User: My target is a DUF1364 family protein, with this sequence: MAIYRSKKWLAAVGQIERCVLCGAWGTQVAHRNEGKGMGLKTDDCATAALCVCCHESIDNGNKLNREERRHLMDRAIVLTVIEVARRGLVVPA

The starting binder is a nanobody: QVQLQESGGGLVQAGGSLRLSCTTSGFTPDILILSWFRQAPGEEREFVGEIHALSGKTRYADSVKGRFTISRDNAKNTFYLQMNSLKTEDTAVYYCARPLVSVRDGRLIYSLDPWGQGTQVTVSS

Structure prediction before any mutation:
Amino acid sequence: MAIYRSKKWLAAVGQIERCVLCGAWGTQVAHRNEGKGMGLKTDDCATAALCVCCHESIDNGNKLNREERRHLMDRAIVLTVIEVARRGLVVPA
Amino acid sequence: QVQLQESGGGLVQAGGSLRLSCTTSGFTPDILILSWFRQAPGEEREFVGEIHALSGKTRYADSVKGRFTISRDNAKNTFYLQMNSLKTEDTAVYYCARPLVSVRDGRLIYSLDPWGQGTQVTVSS
Repeated sequence: MAIYRSKKWLAAVGQIERCVLCGAWGTQVAHRNEGKGMGLKTDDCATAALCVCCHESIDNGNKLNREERRHLMDRAIVLTVIEVARRGLVVPA
Repeated sequence: QVQLQESGGGLVQAGGSLRLSCTTSGFTPDILILSWFRQAPGEEREFVGEIHALSGKTRYADSVKGRFTISRDNAKNTFYLQMNSLKTEDTAVYYCARPLVSVRDGRLIYSLDPWGQGTQVTVSS
């Protein structure tokens, strides 16, 4: 199965101004890291709009165990998909 | 549901110091920002400062910058507001709150939730 790549999807996520987890202003597009190989990003649809603090803490944080990081990232992806869809930033074909 | 409880308020002379606590109930990985607000009688709630619980980054209202410090304990269930060089205008009920992003009717809602009863700080001259 080919990895899903979409510049349109990433641009849509990039338009979300507030972190979907904490509400802070200023976001990055963060890929889910669970289950990927070294040097590869997950599917572009498995992304979230996160502030730098949340993004760093989920990717590299020593204050959360792996299950906690997975939970936060998966919640962030769900909230991001809702925002992208509700704002009409990507429309199904 | 995560509950927040403020404590540590009291009467203090101007120029003095006081440390407030905000204790969370239960498991708290979803508290990512903890904010302090205050409200003097007849006034609206005023932002005091906040901390990103995981990164430790803080920001403060200009009125308290350099005098107040927000921190978190090693057990990660208590947040502190250290208030130094207190002034009579710092007299207020102090509240801690967390921003919450939730879904309601298919929309993301950004809210502060929940508000506790607060803790009274009284600064006498």

Where does it sit on the target?

Model: The modelled site includes the target's loop from Arg18 to Gly23, a patch around Cys53 and Cys54, and a helical stretch from Glu68 to Arg86. All structures and binding outcomes here are computational estimates, and none has been measured. Numbering runs sequentially along each chain and follows no antibody scheme. Each variant is built on the best design so far, the baseline, and compared with it.

User: Can the P29L and I33M variant out-bind the starting design?

Model: Yes, it is predicted to, and it becomes the baseline. In CDR1, Pro29 only grazes the target, whereas Leu29 rests against the target's Glu68 and Leu72. Met33 meets target Cys22 just as isoleucine does. Leucine's longer nonpolar reach is a plausible cause, though the two substitutions aren't separated.

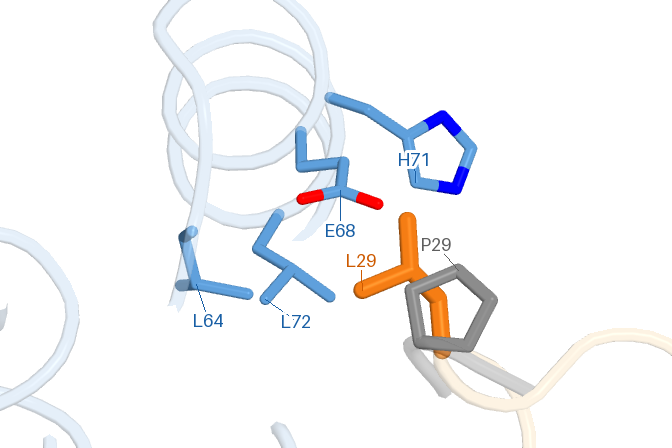
P29L beside target Leu64, Glu68, His71 and Leu72, with the old side chain gray, the new one orange and target residues blue. Each close-up shows one of several predicted models, with close polar atoms joined by dashes; the discussion ignores those that don't recur across predictions.

User: What's your verdict on K57P with G106N: a help, a hindrance, or neither?

Model: A predicted hindrance, so the baseline stays. Pro57 in CDR2 still touches target Cys53. Asn106 in CDR3 keeps glycine's backbone hydrogen bond to target Arg86 and also leans against that residue. These contacts don't explain the decline, although both substitutions restrict backbone freedom.

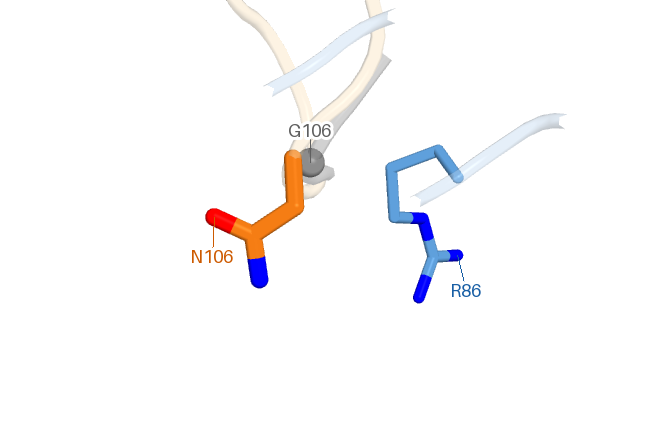
G106N beside target Arg86.

User: Is the S55A and R107E variant worth pursuing?

Model: No, it is expected to bind worse. Ala55 in CDR2 retains serine's contact with target Cys53. In CDR3, Arg107 only brushes target Arg86, and Glu107 finds no steady partner despite its complementary charge. The binder's His52 gains contact with target Cys22, but its Gly106 loses the backbone hydrogen bond to Arg86, which may be the greater cost.

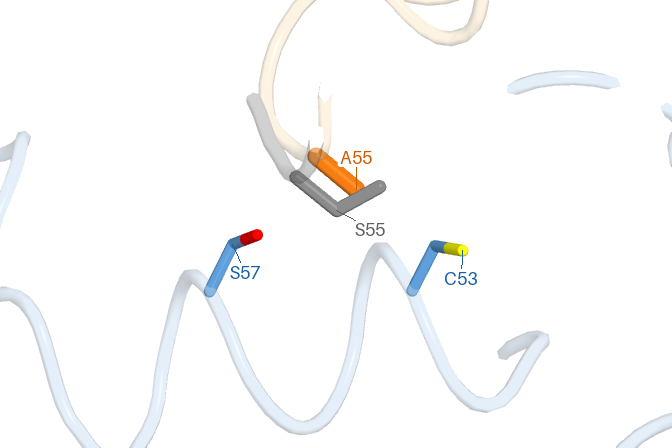
S55A beside target Cys53 and Ser57.

User: Estimate whether L29H with Y110W improves, impairs, or maintains binding.

Model: It likely impairs it severely, and the prediction gives no reliable pose. In the baseline, Leu29 meets target Glu68 and Leu72, while Tyr110 in CDR3 lies against target Arg18 and Gly23 and hydrogen-bonds to the Arg18 backbone. Histidine is more polar than leucine and tryptophan is bulkier than tyrosine, so either could be responsible.

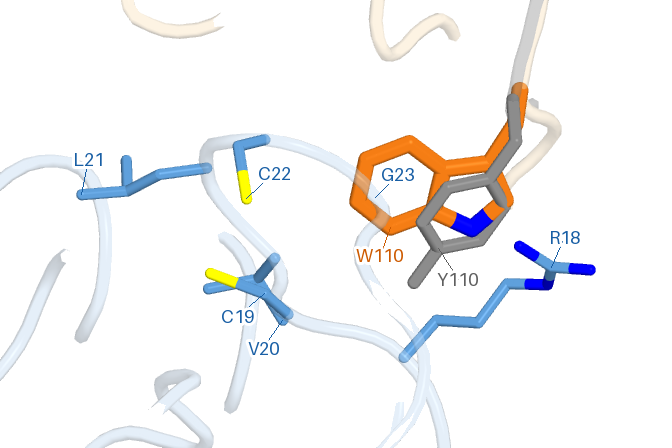
Y110W beside the target loop from Arg18 to Gly23.

User: Any binding benefit from L32F with S55L?

Model: None. The pair is a large predicted liability, and the binder can't be placed with confidence. Baseline Leu32 in CDR1 nestles against target Leu21 and Cys22, and Ser55 touches target Cys53. Both replacements are larger, so crowding at either spot is possible.

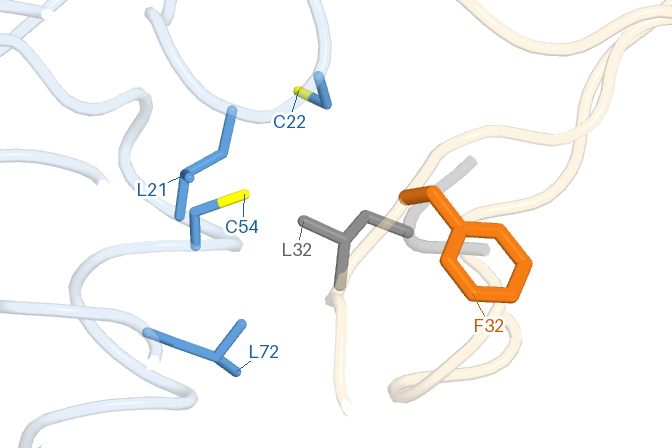
L32F beside target Leu21, Cys22, Cys54 and Leu72.

User: Can you tell me whether L108N improves or worsens binding?

Model: It greatly worsens predicted binding. Leu108 in CDR3 sits among the target's Val20, Leu79 and Glu83, but Asn108 touches target Arg18 instead, and the pose shifts. The binder's Val101 and Gly106 lose their backbone hydrogen bonds to target Arg75 and Arg86, and a new salt bridge from binder Asp30 to Arg75 doesn't compensate. A polar amide seems poorly suited to this largely nonpolar patch.

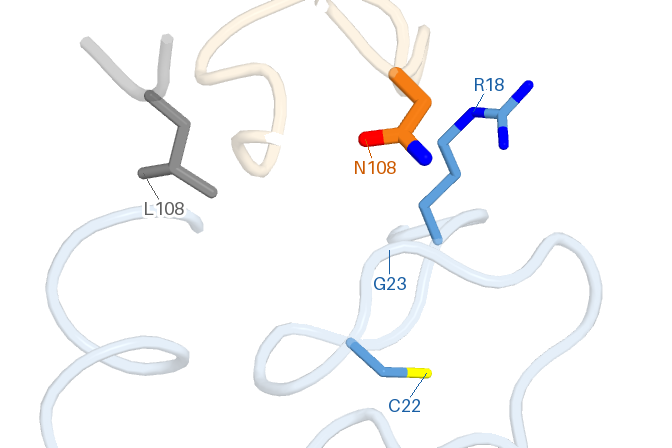
L108N near target Arg18, Cys22 and Gly23, with the old binder laid onto the new pose.

User: Can the L32G and D105T variant out-bind the baseline?

Model: No, it falls far short in the prediction, with no dependable pose. Glycine removes the side chain that covers target Leu21 and Cys22, while Asp105 in CDR3 has only a glancing contact with target Arg86 to lose. That makes L32G the likelier culprit, though it isn't isolated.

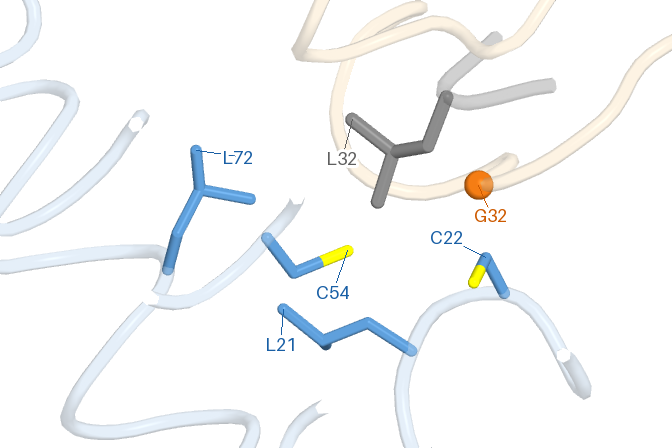
L32G beside target Leu21, Cys22, Cys54 and Leu72.

User: Is V101P with Y110R a help, a hindrance, or neither?

Model: A hindrance, as modelled. In CDR3, Val101 touches target Val20, and Pro101 extends that contact through Gly23. However, proline has no backbone NH, and the hydrogen bond to target Arg75 disappears. Arg110 still lies against target Arg18 and Gly23, but gives up tyrosine's hydrogen bond and brings two positive charges together.

Elsewhere, binder Gly106 loses its bond to target Arg86, and binder Leu108 trades target Leu79 for contact with Arg18 and a backbone hydrogen bond to Glu83. The losses and the repulsion may outweigh the new contacts.

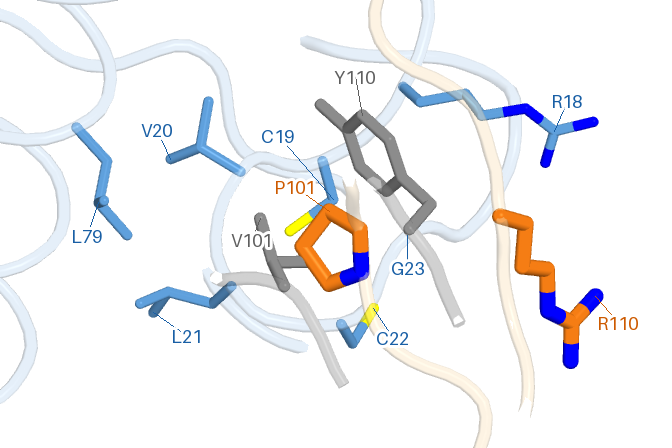
V101P and Y110R beside the target's Arg18 to Gly23 loop and Leu79.

User: Is the K57V and L108V variant worth pursuing?

Model: Yes, it is predicted to bind better, and both substitutions join the baseline. Val57 keeps the contact with target Cys53 without lysine's charge or flexibility. Val108 still meets target Leu79 and Glu83, and exchanges Val20 for Ile82. A compact nonpolar side chain may suit that helix face, but either substitution could supply the gain.

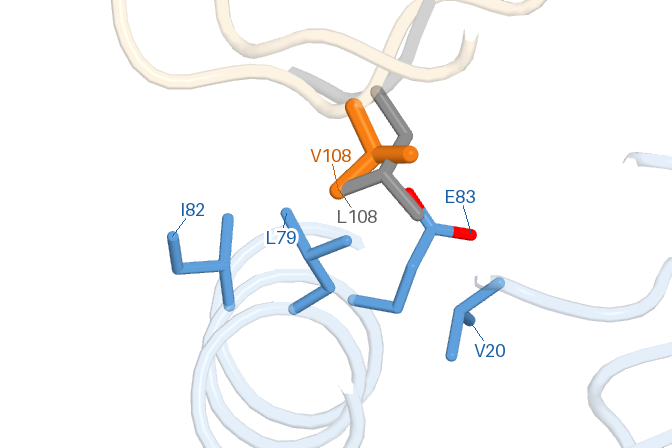
L108V beside target Val20, Leu79, Ile82 and Glu83.

User: Estimate whether R107Y with Y110W improves, impairs, or maintains binding.

Model: It is expected to impair it sharply. Tyr107 makes fuller contact with target Arg86 than arginine does. Trp110 stays against target Arg18 and Gly23 but lacks the hydrogen bond to the Arg18 backbone, and binder Val108 loses touch with target Glu83. Both variants containing Y110W fare far worse, which suggests the ring is too bulky, although each carries a second substitution.

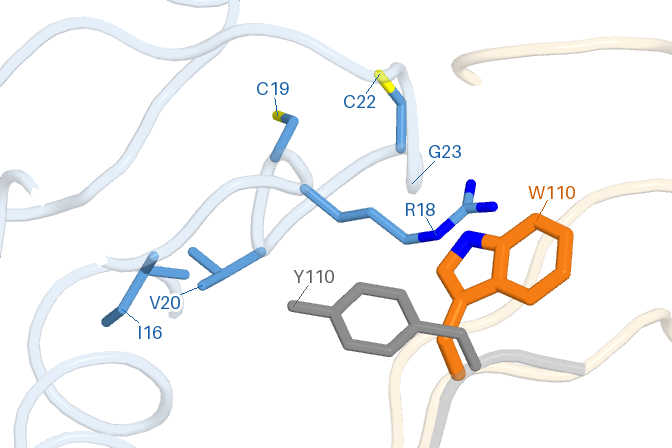
Y110W beside target Ile16, Arg18, Val20 and Gly23.

User: Any binding benefit from S55A alone?

Model: No predicted benefit and no real harm, so the baseline keeps Ser55. Both side chains touch target Cys53, and the hydroxyl appears dispensable. This also points to R107E as the problem in the earlier pairing, though the baseline has since changed.

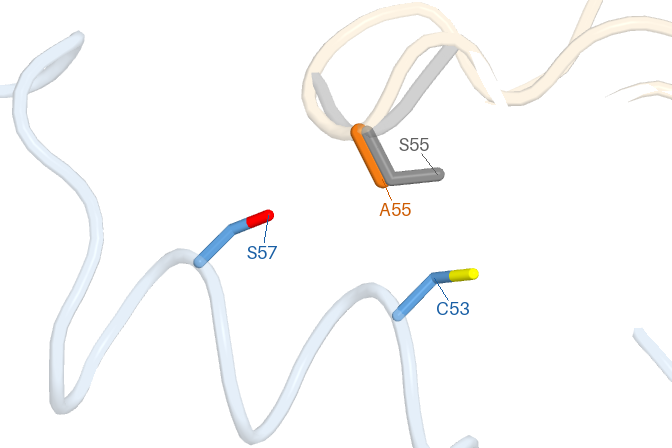
S55A beside target Cys53 and Ser57.

User: Does L29R with L32R improve or worsen binding?

Model: It worsens computed binding drastically, and no convincing pose emerges. Leu29 covers target Glu68 and Leu72, and Leu32 covers target Leu21 and Cys22. Long, charged side chains probably fit these mostly nonpolar contacts badly, even with Glu68 nearby as a possible partner.

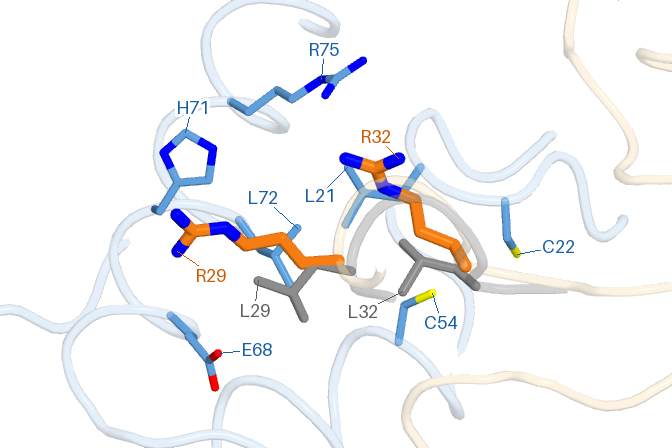
L29R and L32R beside target Leu21, Cys22, Glu68, Leu72 and Arg75.

User: Can the H52Y and V108K variant out-bind the baseline?

Model: No, it is predicted to fall far short, and its placement is uncertain. His52 in CDR2 normally rests on target Cys53 and Cys54, where tyrosine would need more room. Lys108 would bring a charge beside target Leu79 and Ile82, which nearby Glu83 may not offset. Either change could be to blame.

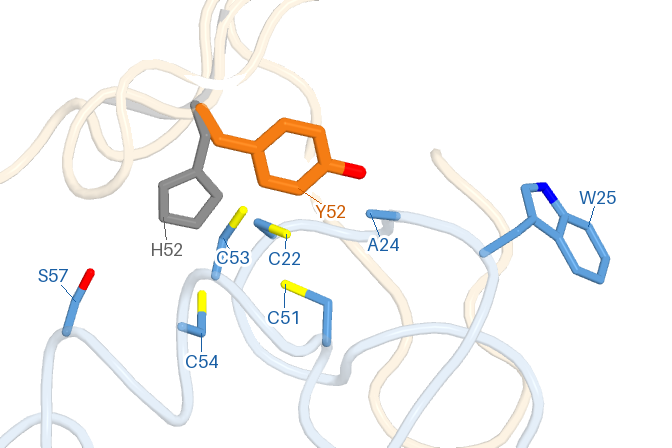
H52Y near target Cys22, Trp25, Cys53 and Cys54, with the variant laid onto the earlier design's pose.

User: What's your verdict on V108H: a help, a hindrance, or neither?

Model: A major hindrance in the prediction. His108 hydrogen-bonds to target Glu83 but abandons valine's contacts with Leu79 and Ile82. The binder's Val101 and Gly106 also lose their backbone bonds to target Arg75 and Arg86, as with L108N. A nonpolar fit at 108 seems to hold the surrounding CDR3 in place.

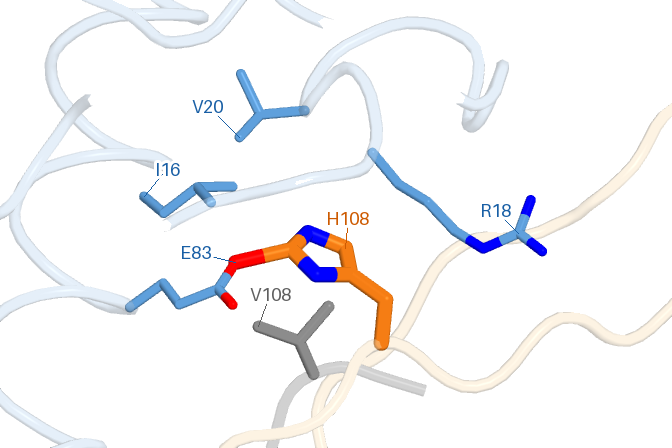
V108H near target Ile16, Arg18, Val20 and Glu83, with the old binder laid onto the new pose.

User: Is the H52M and V108A variant worth pursuing?

Model: No, it is expected to bind far worse, and it has no trustworthy pose. Methionine puts a flexible chain where histidine's ring meets target Cys53 and Cys54. Alanine is nonpolar but may be too short to reach target Leu79 and Ile82. Their effects can't be told apart here.

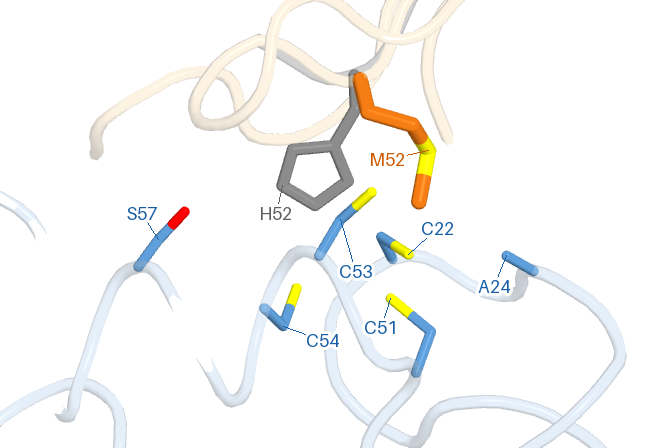
H52M near target Cys22, Cys51, Cys53 and Cys54, with the variant laid onto the earlier design's pose.

User: Estimate whether H52I alone improves, impairs, or maintains binding.

Model: It likely impairs it greatly, as this one substitution leaves the prediction without a settled pose. Hydrophobicity alone is apparently not enough against target Cys53 and Cys54. Histidine's flat ring or its polar nitrogens may matter, and branched isoleucine offers neither.

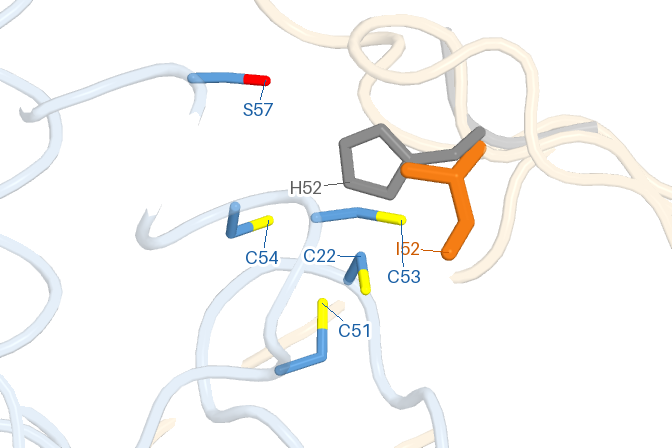
H52I near target Cys22, Cys51, Cys53 and Cys54, with the variant laid onto the earlier design's pose.

User: Any binding benefit from M33R with Y110F?

Model: Neither benefit nor harm is predicted, so the baseline stands. Arg33 touches target Cys22 as methionine does. Phe110 stays against target Arg18 and Gly23 without tyrosine's hydrogen bond. Unless the two effects cancel, position 33 is tolerant and the ring at 110 matters more than its hydroxyl.

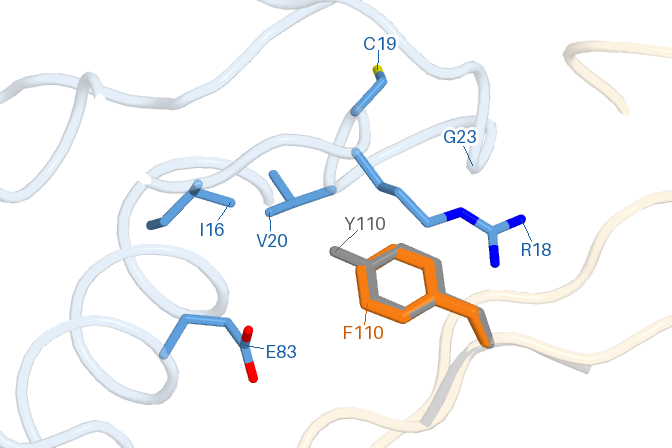
Y110F beside target Ile16, Arg18, Val20 and Gly23.

User: Can you tell me whether P99L improves or worsens binding?

Model: It improves predicted binding and joins the baseline. Pro99 in CDR3 hardly reaches target Cys22, whereas Leu99 settles against target Gly23. The binder's His52 also gains contact with Cys22, and its Asp105 gains a backbone hydrogen bond to target Arg86. The gain belongs to this substitution, perhaps through both added packing and a backbone freed from proline's constraint.

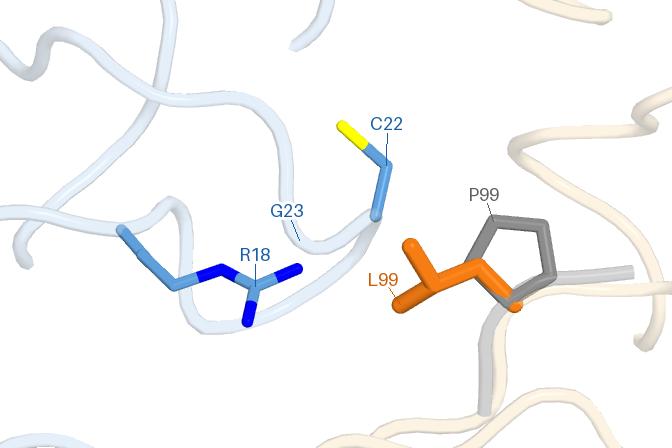
P99L beside target Arg18, Cys22 and Gly23.

User: Which design is best overall?

Model: The one carrying P29L, I33M, K57V, P99L and L108V: QVQLQESGGGLVQAGGSLRLSCTTSGFTLDILMLSWFRQAPGEEREFVGEIHALSGVTRYADSVKGRFTISRDNAKNTFYLQMNSLKTEDTAVYYCARLLVSVRDGRVIYSLDPWGQGTQVTVSS

It is predicted to bind far better than the starting design, with moderate confidence in the modelled interface.

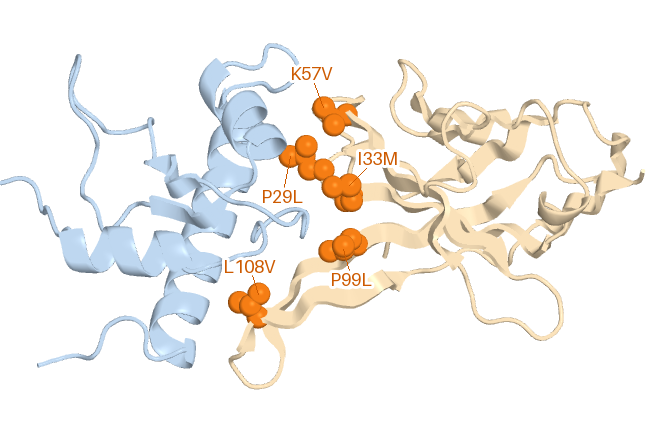
The whole final complex, with the target pale blue, the binder pale orange and the side chains that differ from the start as orange spheres.

User: What does this target want from a binder?

Model: The predictions favor a medium-sized aliphatic side chain at binder position 108, against target Leu79 and Ile82, along with histidine at 52 against Cys53 and Cys54, and leucine at 99 against Gly23. Single substitutions support all three. They also favor a CDR3 that keeps its backbone hydrogen bonds to target Arg75 and Arg86.

Paired substitutions suggest, less firmly, leucines at binder positions 29 and 32, valine at 57, and tyrosine or phenylalanine at 110. Position 55 accepts serine or alanine, and 33 appears permissive.

The predictions argue most clearly against polar side chains at 108 and against replacing His52. More tentatively, they disfavor a much larger, smaller or charged residue at 32, a polar one at 29, glutamate at 107, and tryptophan or arginine at 110.